Tuning a nanobody against a gammaproteobacterial ABM domain

The target was an ABM domain-containing protein from Gammaproteobacteria, possibly a single domain of the full protein.

Target sequence: MLRFLIMFMLSGMIIADDHKIPESFEDCEGRIANYYVAKLTPRGSLEGWYKATEMHREYYQSRGGKVNIYPSLQYRVDEENNTEDKIFRVSSLVVWDSQEAWNEFREFRNNRSEDEAKEDRKEYDAFVAMYDRHNEVTAQRRICLLN

The starting binder was a nanobody of 126 residues: QVQLQESGGGLVQAGGSLRLSCAASGNTFSLYTMGWYRQAPGKERELVASIRSDGKAYYADSVKGRFTISRDNAKNTVYLQMNSLKPEDTAVYYCAAEEGGFNPTPRLLASDVDYWGQGTQVTVSS

Predicted structure:
Amino acid sequence: MLRFLIMFMLSGMIIADDHKIPESFEDCEGRIANYYVAKLTPRGSLEGWYKATEMHREYYQSRGGKVNIYPSLQYRVDEENNTEDKIFRVSSLVVWDSQEAWNEFREFRNNRSEDEAKEDRKEYDAFVAMYDRHNEVTAQRRICLLN
Amino acid sequence: QVQLQESGGGLVQAGGSLRLSCAASGNTFSLYTMGWYRQAPGKERELVASIRSDGKAYYADSVKGRFTISRDNAKNTVYLQMNSLKPEDTAVYYCAAEEGGFNPTPRLLASDVDYWGQGTQVTVSS
Repeated sequence: MLRFLIMFMLSGMIIADDHKIPESFEDCEGRIANYYVAKLTPRGSLEGWYKATEMHREYYQSRGGKVNIYPSLQYRVDEENNTEDKIFRVSSLVVWDSQEAWNEFREFRNNRSEDEAKEDRKEYDAFVAMYDRHNEVTAQRRICLLN
Repeated sequence: QVQLQESGGGLVQAGGSLRLSCAASGNTFSLYTMGWYRQAPGKERELVASIRSDGKAYYADSVKGRFTISRDNAKNTVYLQMNSLKPEDTAVYYCAAEEGGFNPTPRLLASDVDYWGQGTQVTVSS
């Protein structure tokens, strides 16, 4: 009986001490993300956009970034709850493991020499150009994941 | 370290114009996305305009058609030309910089900003 009461109280304490809604983004204790929603440009393609997301992920991860990118296709749902076949938008969610992971990558960038930064920038510019060719961002959000 | 210094603020009558400048120290200015934020008393800091290293710009809806952001990489300077000024444009204007690598868009998010200027006051009288 006492052992059950202790475990129940600990469960209640965990629930009562919830990992709560932050009052602002800066108080986010979970993972943070950048969310991009885009339409394809007139000359753009799904394949080119998807390649841009792969280049984007590789840019961060090859430099030790604790981040992943989740590309997705968005479909509209009609009033009868049917999913339309046409892709409405493309989107990517860039998820950093924590604010610390985010800040570690910023520190990495800030500690590069001028020559290293310019050389490294070529790879950055490559994935940005791929995105520009294939997509036009229509919405952008900063996200706190409430795990 | 990068230091940002704004200039060109002041008092102007509604309908008037001002040009803000922000000079950046260091040799990597050409790599940065630069922007202008503003903060009116009692309000949150908001993005006004930003410009990616290649010159592609973003504007807040409230300033589109009235404000123009530009950059001169040779002078390490970003500019904000503000035309048709309104009393609601009254704020402290802050220069901001991001050393690329997070946001592939020209929109400079506050949480991505690596360096802030000290701010310059713009006051638009009615």

Numbering runs sequentially along each chain. The site combined helices and strands, with many aromatic residues (Y36, Y60, W96, W102, F105, Y124) and many charged ones (R106, R109, R121, D132, R142). All structures and binding effects described here were predicted by computer, and none was measured at the bench. Each mutant was built on the current lead, initially the starting nanobody, and compared with it.

The first mutant, S111→L in the binder's CDR3, was predicted to be neutral. Serine had hydrogen-bonded to target R142. Leucine lost that bond but reached target F25 and E26, perhaps an even trade. The swap was not kept.

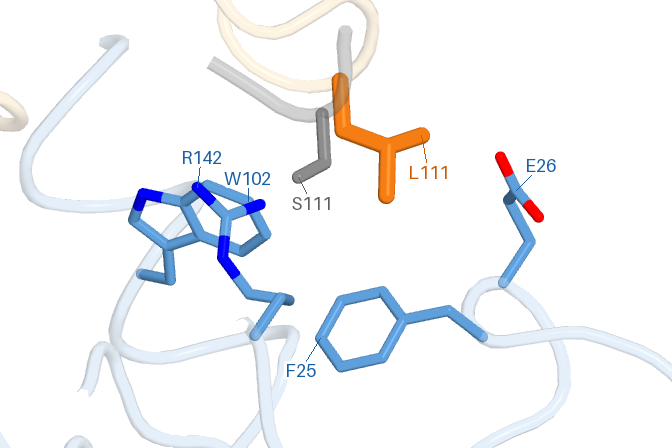
S111→L near target F25, E26, W102 and R142, with the old side chain gray, the new one orange and target residues blue. In every panel, a dashed line is a polar contact in that particular model; the text goes by what most predictions agree on, which may be fewer bonds.

S30→F in CDR1 ranked about level with the current lead. Serine had made no stable contact, and the phenylalanine ring lay against target K118. That added surface brought no evident gain, so serine stayed.

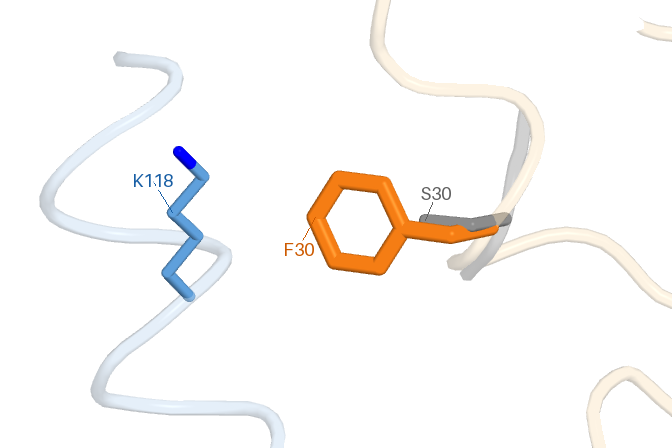
S30→F beside target K118.

The CDR3 pair G100→L and G101→Y was disfavored by the calculation. The glycine backbones had hydrogen-bonded to target R109 and Y60, respectively, and the mutant could not be placed reliably. Glycine allows tight turns and close approach, which bulky side chains may have prevented, though neither swap could be blamed individually.

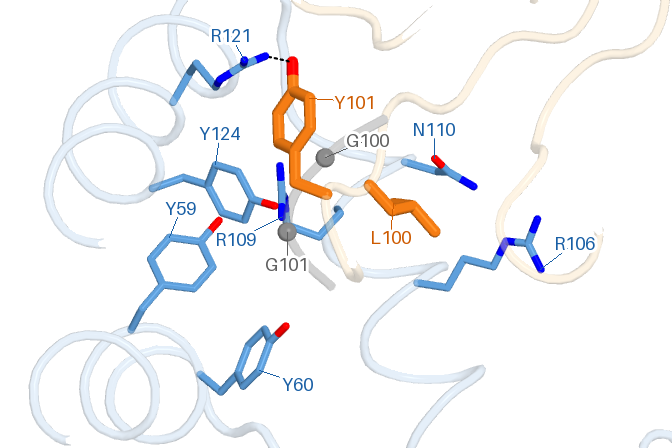
G100→L and G101→Y near target Y60, R109 and Y124.

K56→H in CDR2 ranked worse. Lysine had formed a salt bridge with target D132, and with histidine the binding mode became uncertain. Being shorter and mostly uncharged, histidine was probably a poor partner for the aspartate.

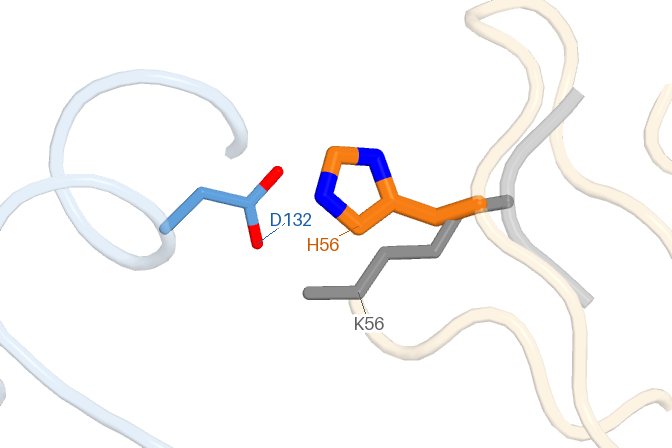
K56→H beside target D132.

Combining T28→S in CDR1 with R52→K in CDR2 was predicted to be strongly deleterious. Threonine had rested against target E114, while arginine had covered target V128 and paired with D132. No dependable complex emerged. Both swaps look conservative, but serine lacks a methyl group and lysine lacks arginine's broad, flat tip, and either loss could have mattered.

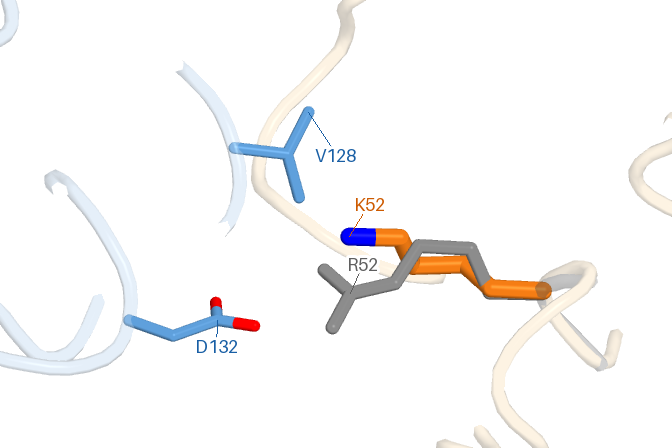
R52→K, overlaid on the earlier design's pose, with target V128 and D132.

The calculation disfavored N103→P in CDR3. Asparagine had hydrogen-bonded to target Q140 and, through its backbone, to target Y124. The proline mutant had no well-defined placement. Proline lacks a backbone NH and restricts the chain, so it may have distorted the loop.

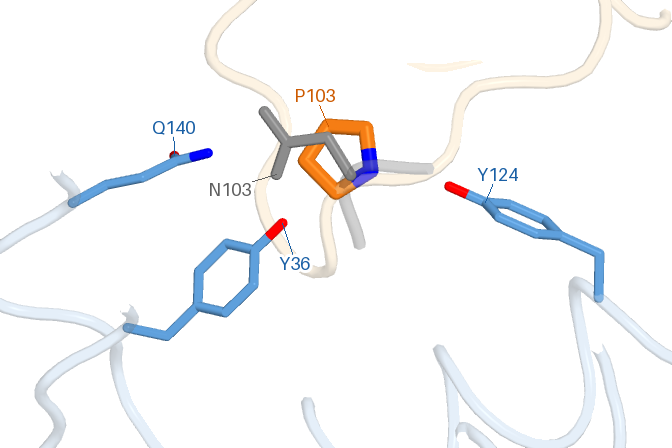
N103→P among target Y36, Y124 and Q140.

N103→L, at the same position, ranked far better. Leucine gave up the bond to target Q140, kept the backbone bond to Y124 and settled against W102. A nonpolar side chain apparently suited these aromatic surroundings better than an amide. Contacts shifted elsewhere too: binder R52 reached target Y124, while binder E99 lost its salt bridge to target R112. This mutant became the current lead.

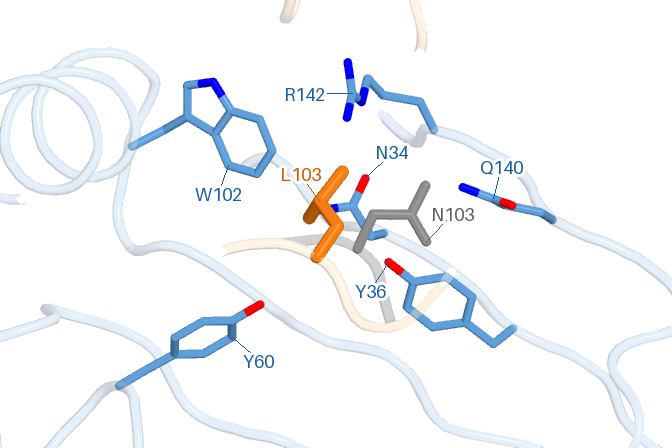
N103→L among target Y36, Y60, W102 and Q140.

G100→I in CDR3 was strongly disfavored. In the current lead, the glycine backbone hydrogen-bonded to target R112, but the mutant gave no trustworthy pose. Together with the earlier pair containing leucine here, this suggested little room for a bulky side chain.

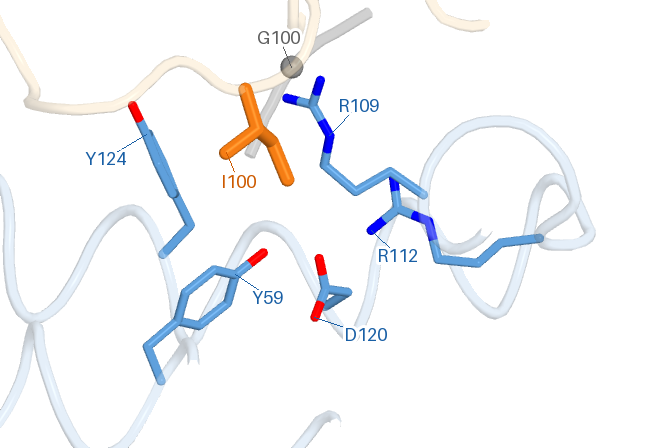
G100→I near target R109, R112 and Y124.

Two CDR3 swaps, R107→Y and D114→S, together ranked far worse. Binder R107 had only grazed target Q140, whereas D114 had formed salt bridges with target R106 and R109 and a hydrogen bond with N110. The mutant's position was unresolved. Removing an acid from this basic patch was a plausible cost, but its share could not be separated from that of the other swap.

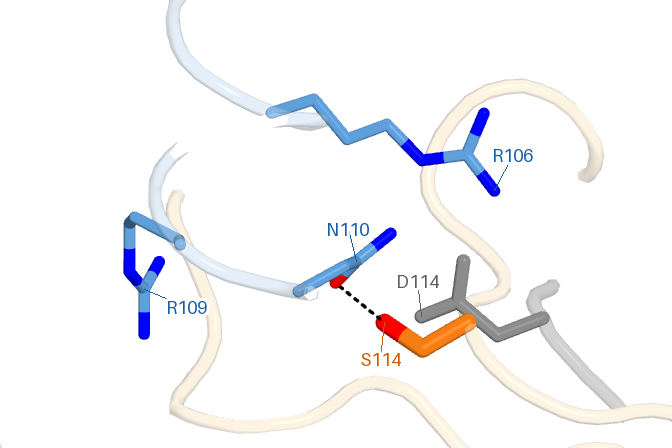
D114→S facing target R106, R109 and N110.

F102→Q with D114→T, also in CDR3, was predicted to be highly deleterious. The phenylalanine had nestled among target Y60, W96, W102, F105, R106 and R109, and the mutant found no convincing fit. Glutamine offered a polar group to a largely aromatic pocket, and threonine removed the charge facing the arginines. Either or both could have been responsible.

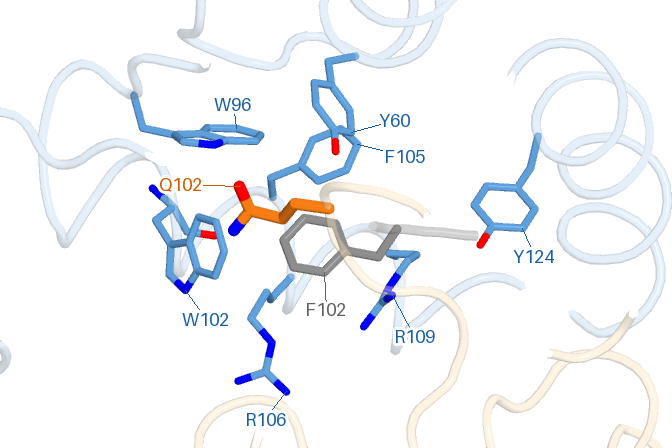
F102→Q, overlaid on the earlier design's pose, among target Y60, W96, W102 and F105.

On its own, R107→S in CDR3 ranked far worse. The arginine's faint contact with target Q140 did not explain this, nor why the pose became uncertain. It may have supported the loop's own shape. The result also cautioned against blaming the earlier R107→Y and D114→S outcome on the aspartate alone.

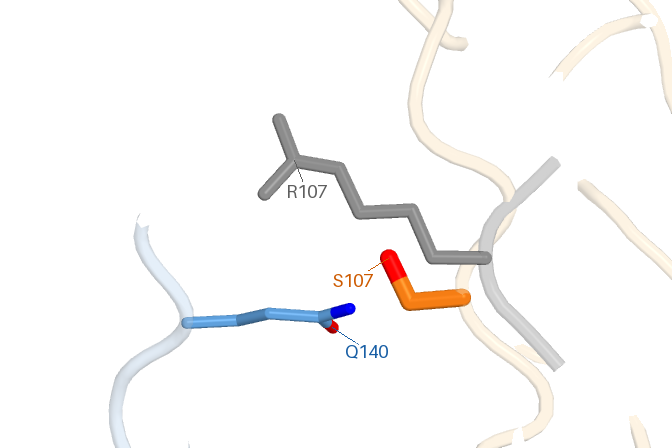
R107→S near target Q140.

The CDR1 pair S30→F and L31→M was predicted to be beneficial. Phenylalanine retained the backbone bond that serine now made to target R121 and added contact with A117 and K118. Methionine lay against A117 and R121, as leucine had. The pair probably covered this helix better, since lysine and arginine have nonpolar stems. S30→F alone had been neutral, but in a different background, so neither swap could take sole credit. Both were carried into the new current lead.

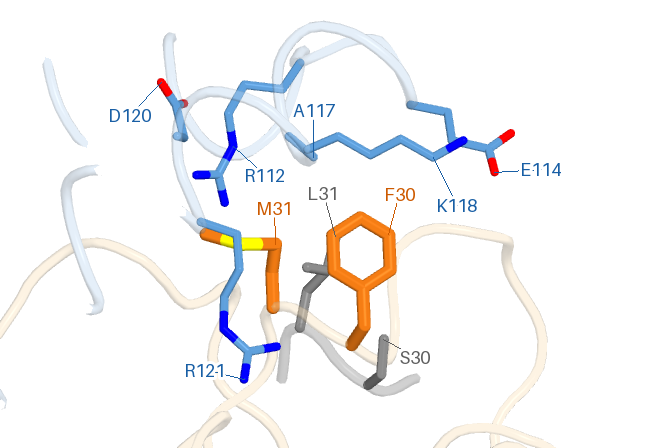
S30→F and L31→M along target A117, K118 and R121.

L103→P in CDR3 was heavily disfavored by the calculation. Leucine had provided contact with target W102 and a backbone bond to Y124, and proline again left the complex poorly defined. Proline is also nonpolar, so this position seemed to need a suitable backbone and reach as well as hydrophobicity.

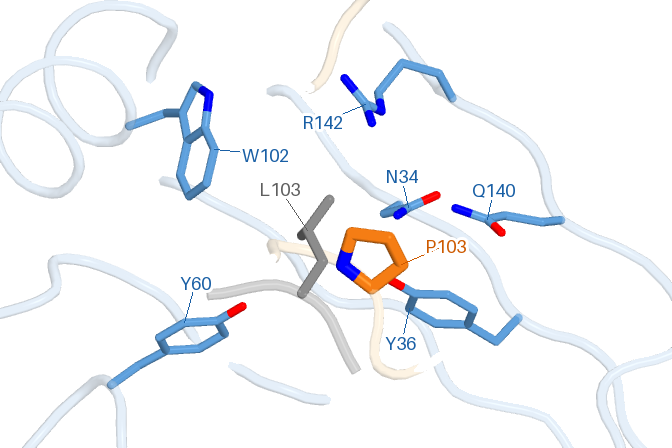
L103→P among target Y36, Y60, W102 and Q140.

E98→D in CDR3 ranked better. Neither acid made a lasting contact with the target, so the effect was presumably indirect. With the shorter side chain, binder T28 gained contact with target A117, and binder M31 with target R112 and Y124, suggesting that CDR1 had seated more closely. The swap joined the current lead.

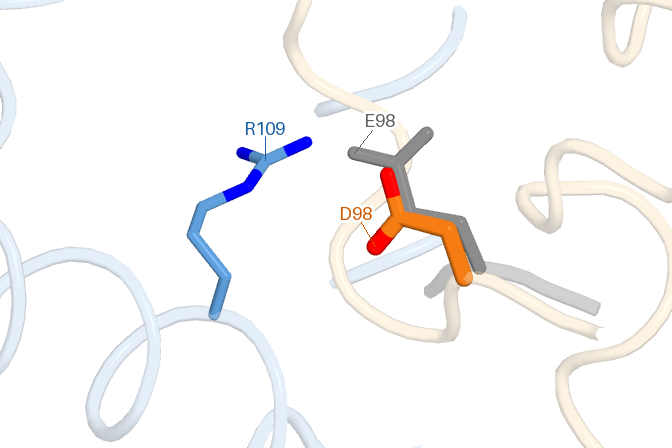
E98→D near target R109.

The calculation strongly disfavored F30→Y in CDR1. Phenylalanine had lain against target A117 and K118. Tyrosine hydrogen-bonded to the backbone of both and touched A117 and R121, while binder T28 lost its contact with A117. These changes did not readily explain so large a drop, but they showed that added hydrogen bonds need not improve a design.

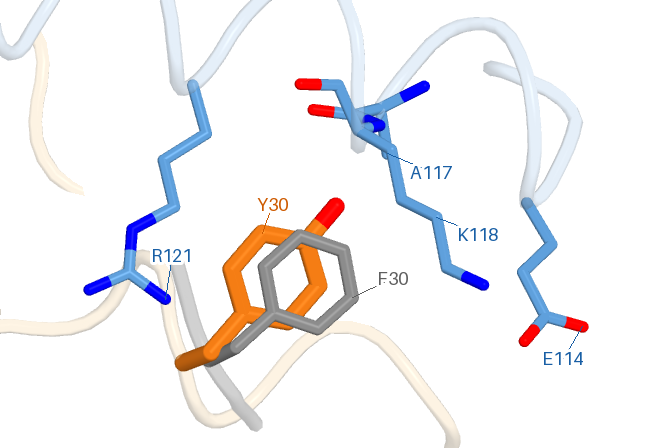
F30→Y beside target E114, A117, K118 and R121.

F102→L in CDR3 was predicted to be neutral. Leucine kept the backbone bond to target Y60 and the contacts with W102, F105 and R109, but no longer rested against Y60, W96 or R106. Nearby, CDR1 contacts rearranged with both gains and losses. A smaller hydrophobic side chain seemed adequate for the pocket, but phenylalanine was retained.

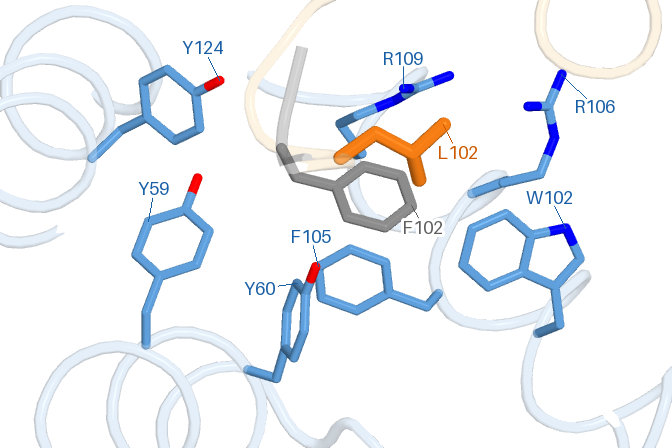
F102→L among target Y60, W102, F105 and R109.

D112→H in CDR3 ranked far worse. Aspartate had formed a salt bridge with target R142 and a backbone bond to R106, and the mutant could not be positioned with confidence. Histidine probably failed to replace the negative charge beside these arginines.

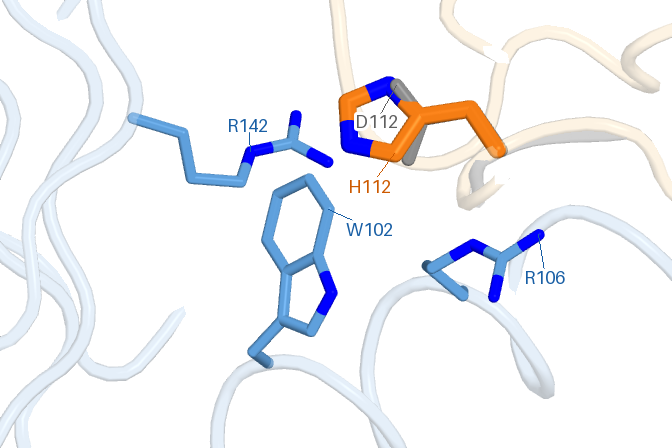
D112→H, overlaid on the earlier design's pose, with target W102, R106 and R142.

The best design overall carried S30→F, L31→M, E98→D and N103→L. It ranked far better than the starting nanobody, and its interface was predicted with confidence.

Final sequence: QVQLQESGGGLVQAGGSLRLSCAASGNTFFMYTMGWYRQAPGKERELVASIRSDGKAYYADSVKGRFTISRDNAKNTVYLQMNSLKPEDTAVYYCAADEGGFLPTPRLLASDVDYWGQGTQVTVSS

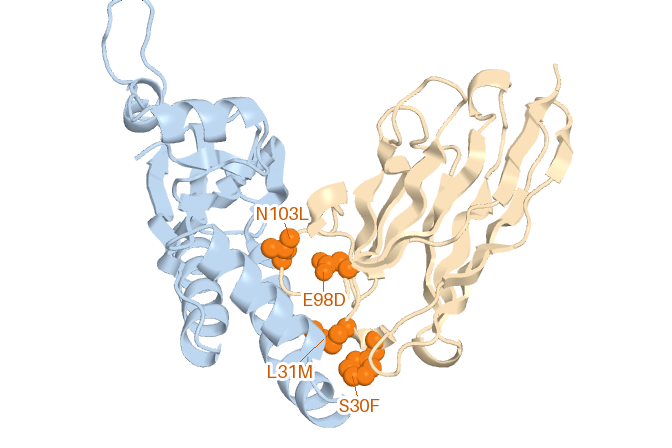
The whole final complex, with the target pale blue, the binder pale orange and side chains that differ from the start shown as orange spheres.

For this target, the predictions favored a hydrophobic CDR3 tip flanked by complementary charges. The binder's core was phenylalanine or leucine at 102 and leucine at 103, both against target W102, with the untested P104 beside target Y36, F127 and Y131. Designs ranked best with glycine at binder 100 and 101, aspartates at 112 and 114 facing target R142 and R106, and R52 and K56 near target D132, although 52, 101 and 114 were changed only in pairs. In CDR1, F30 and M31 together suited the target helix bearing A117 and R121. Binder D98 and R107 were preferred despite making little or no contact. The calculations argued against proline at 103, bulk at 100, tyrosine at 30, histidine at 56 or 112, and assuming that a residue with few contacts is free to change.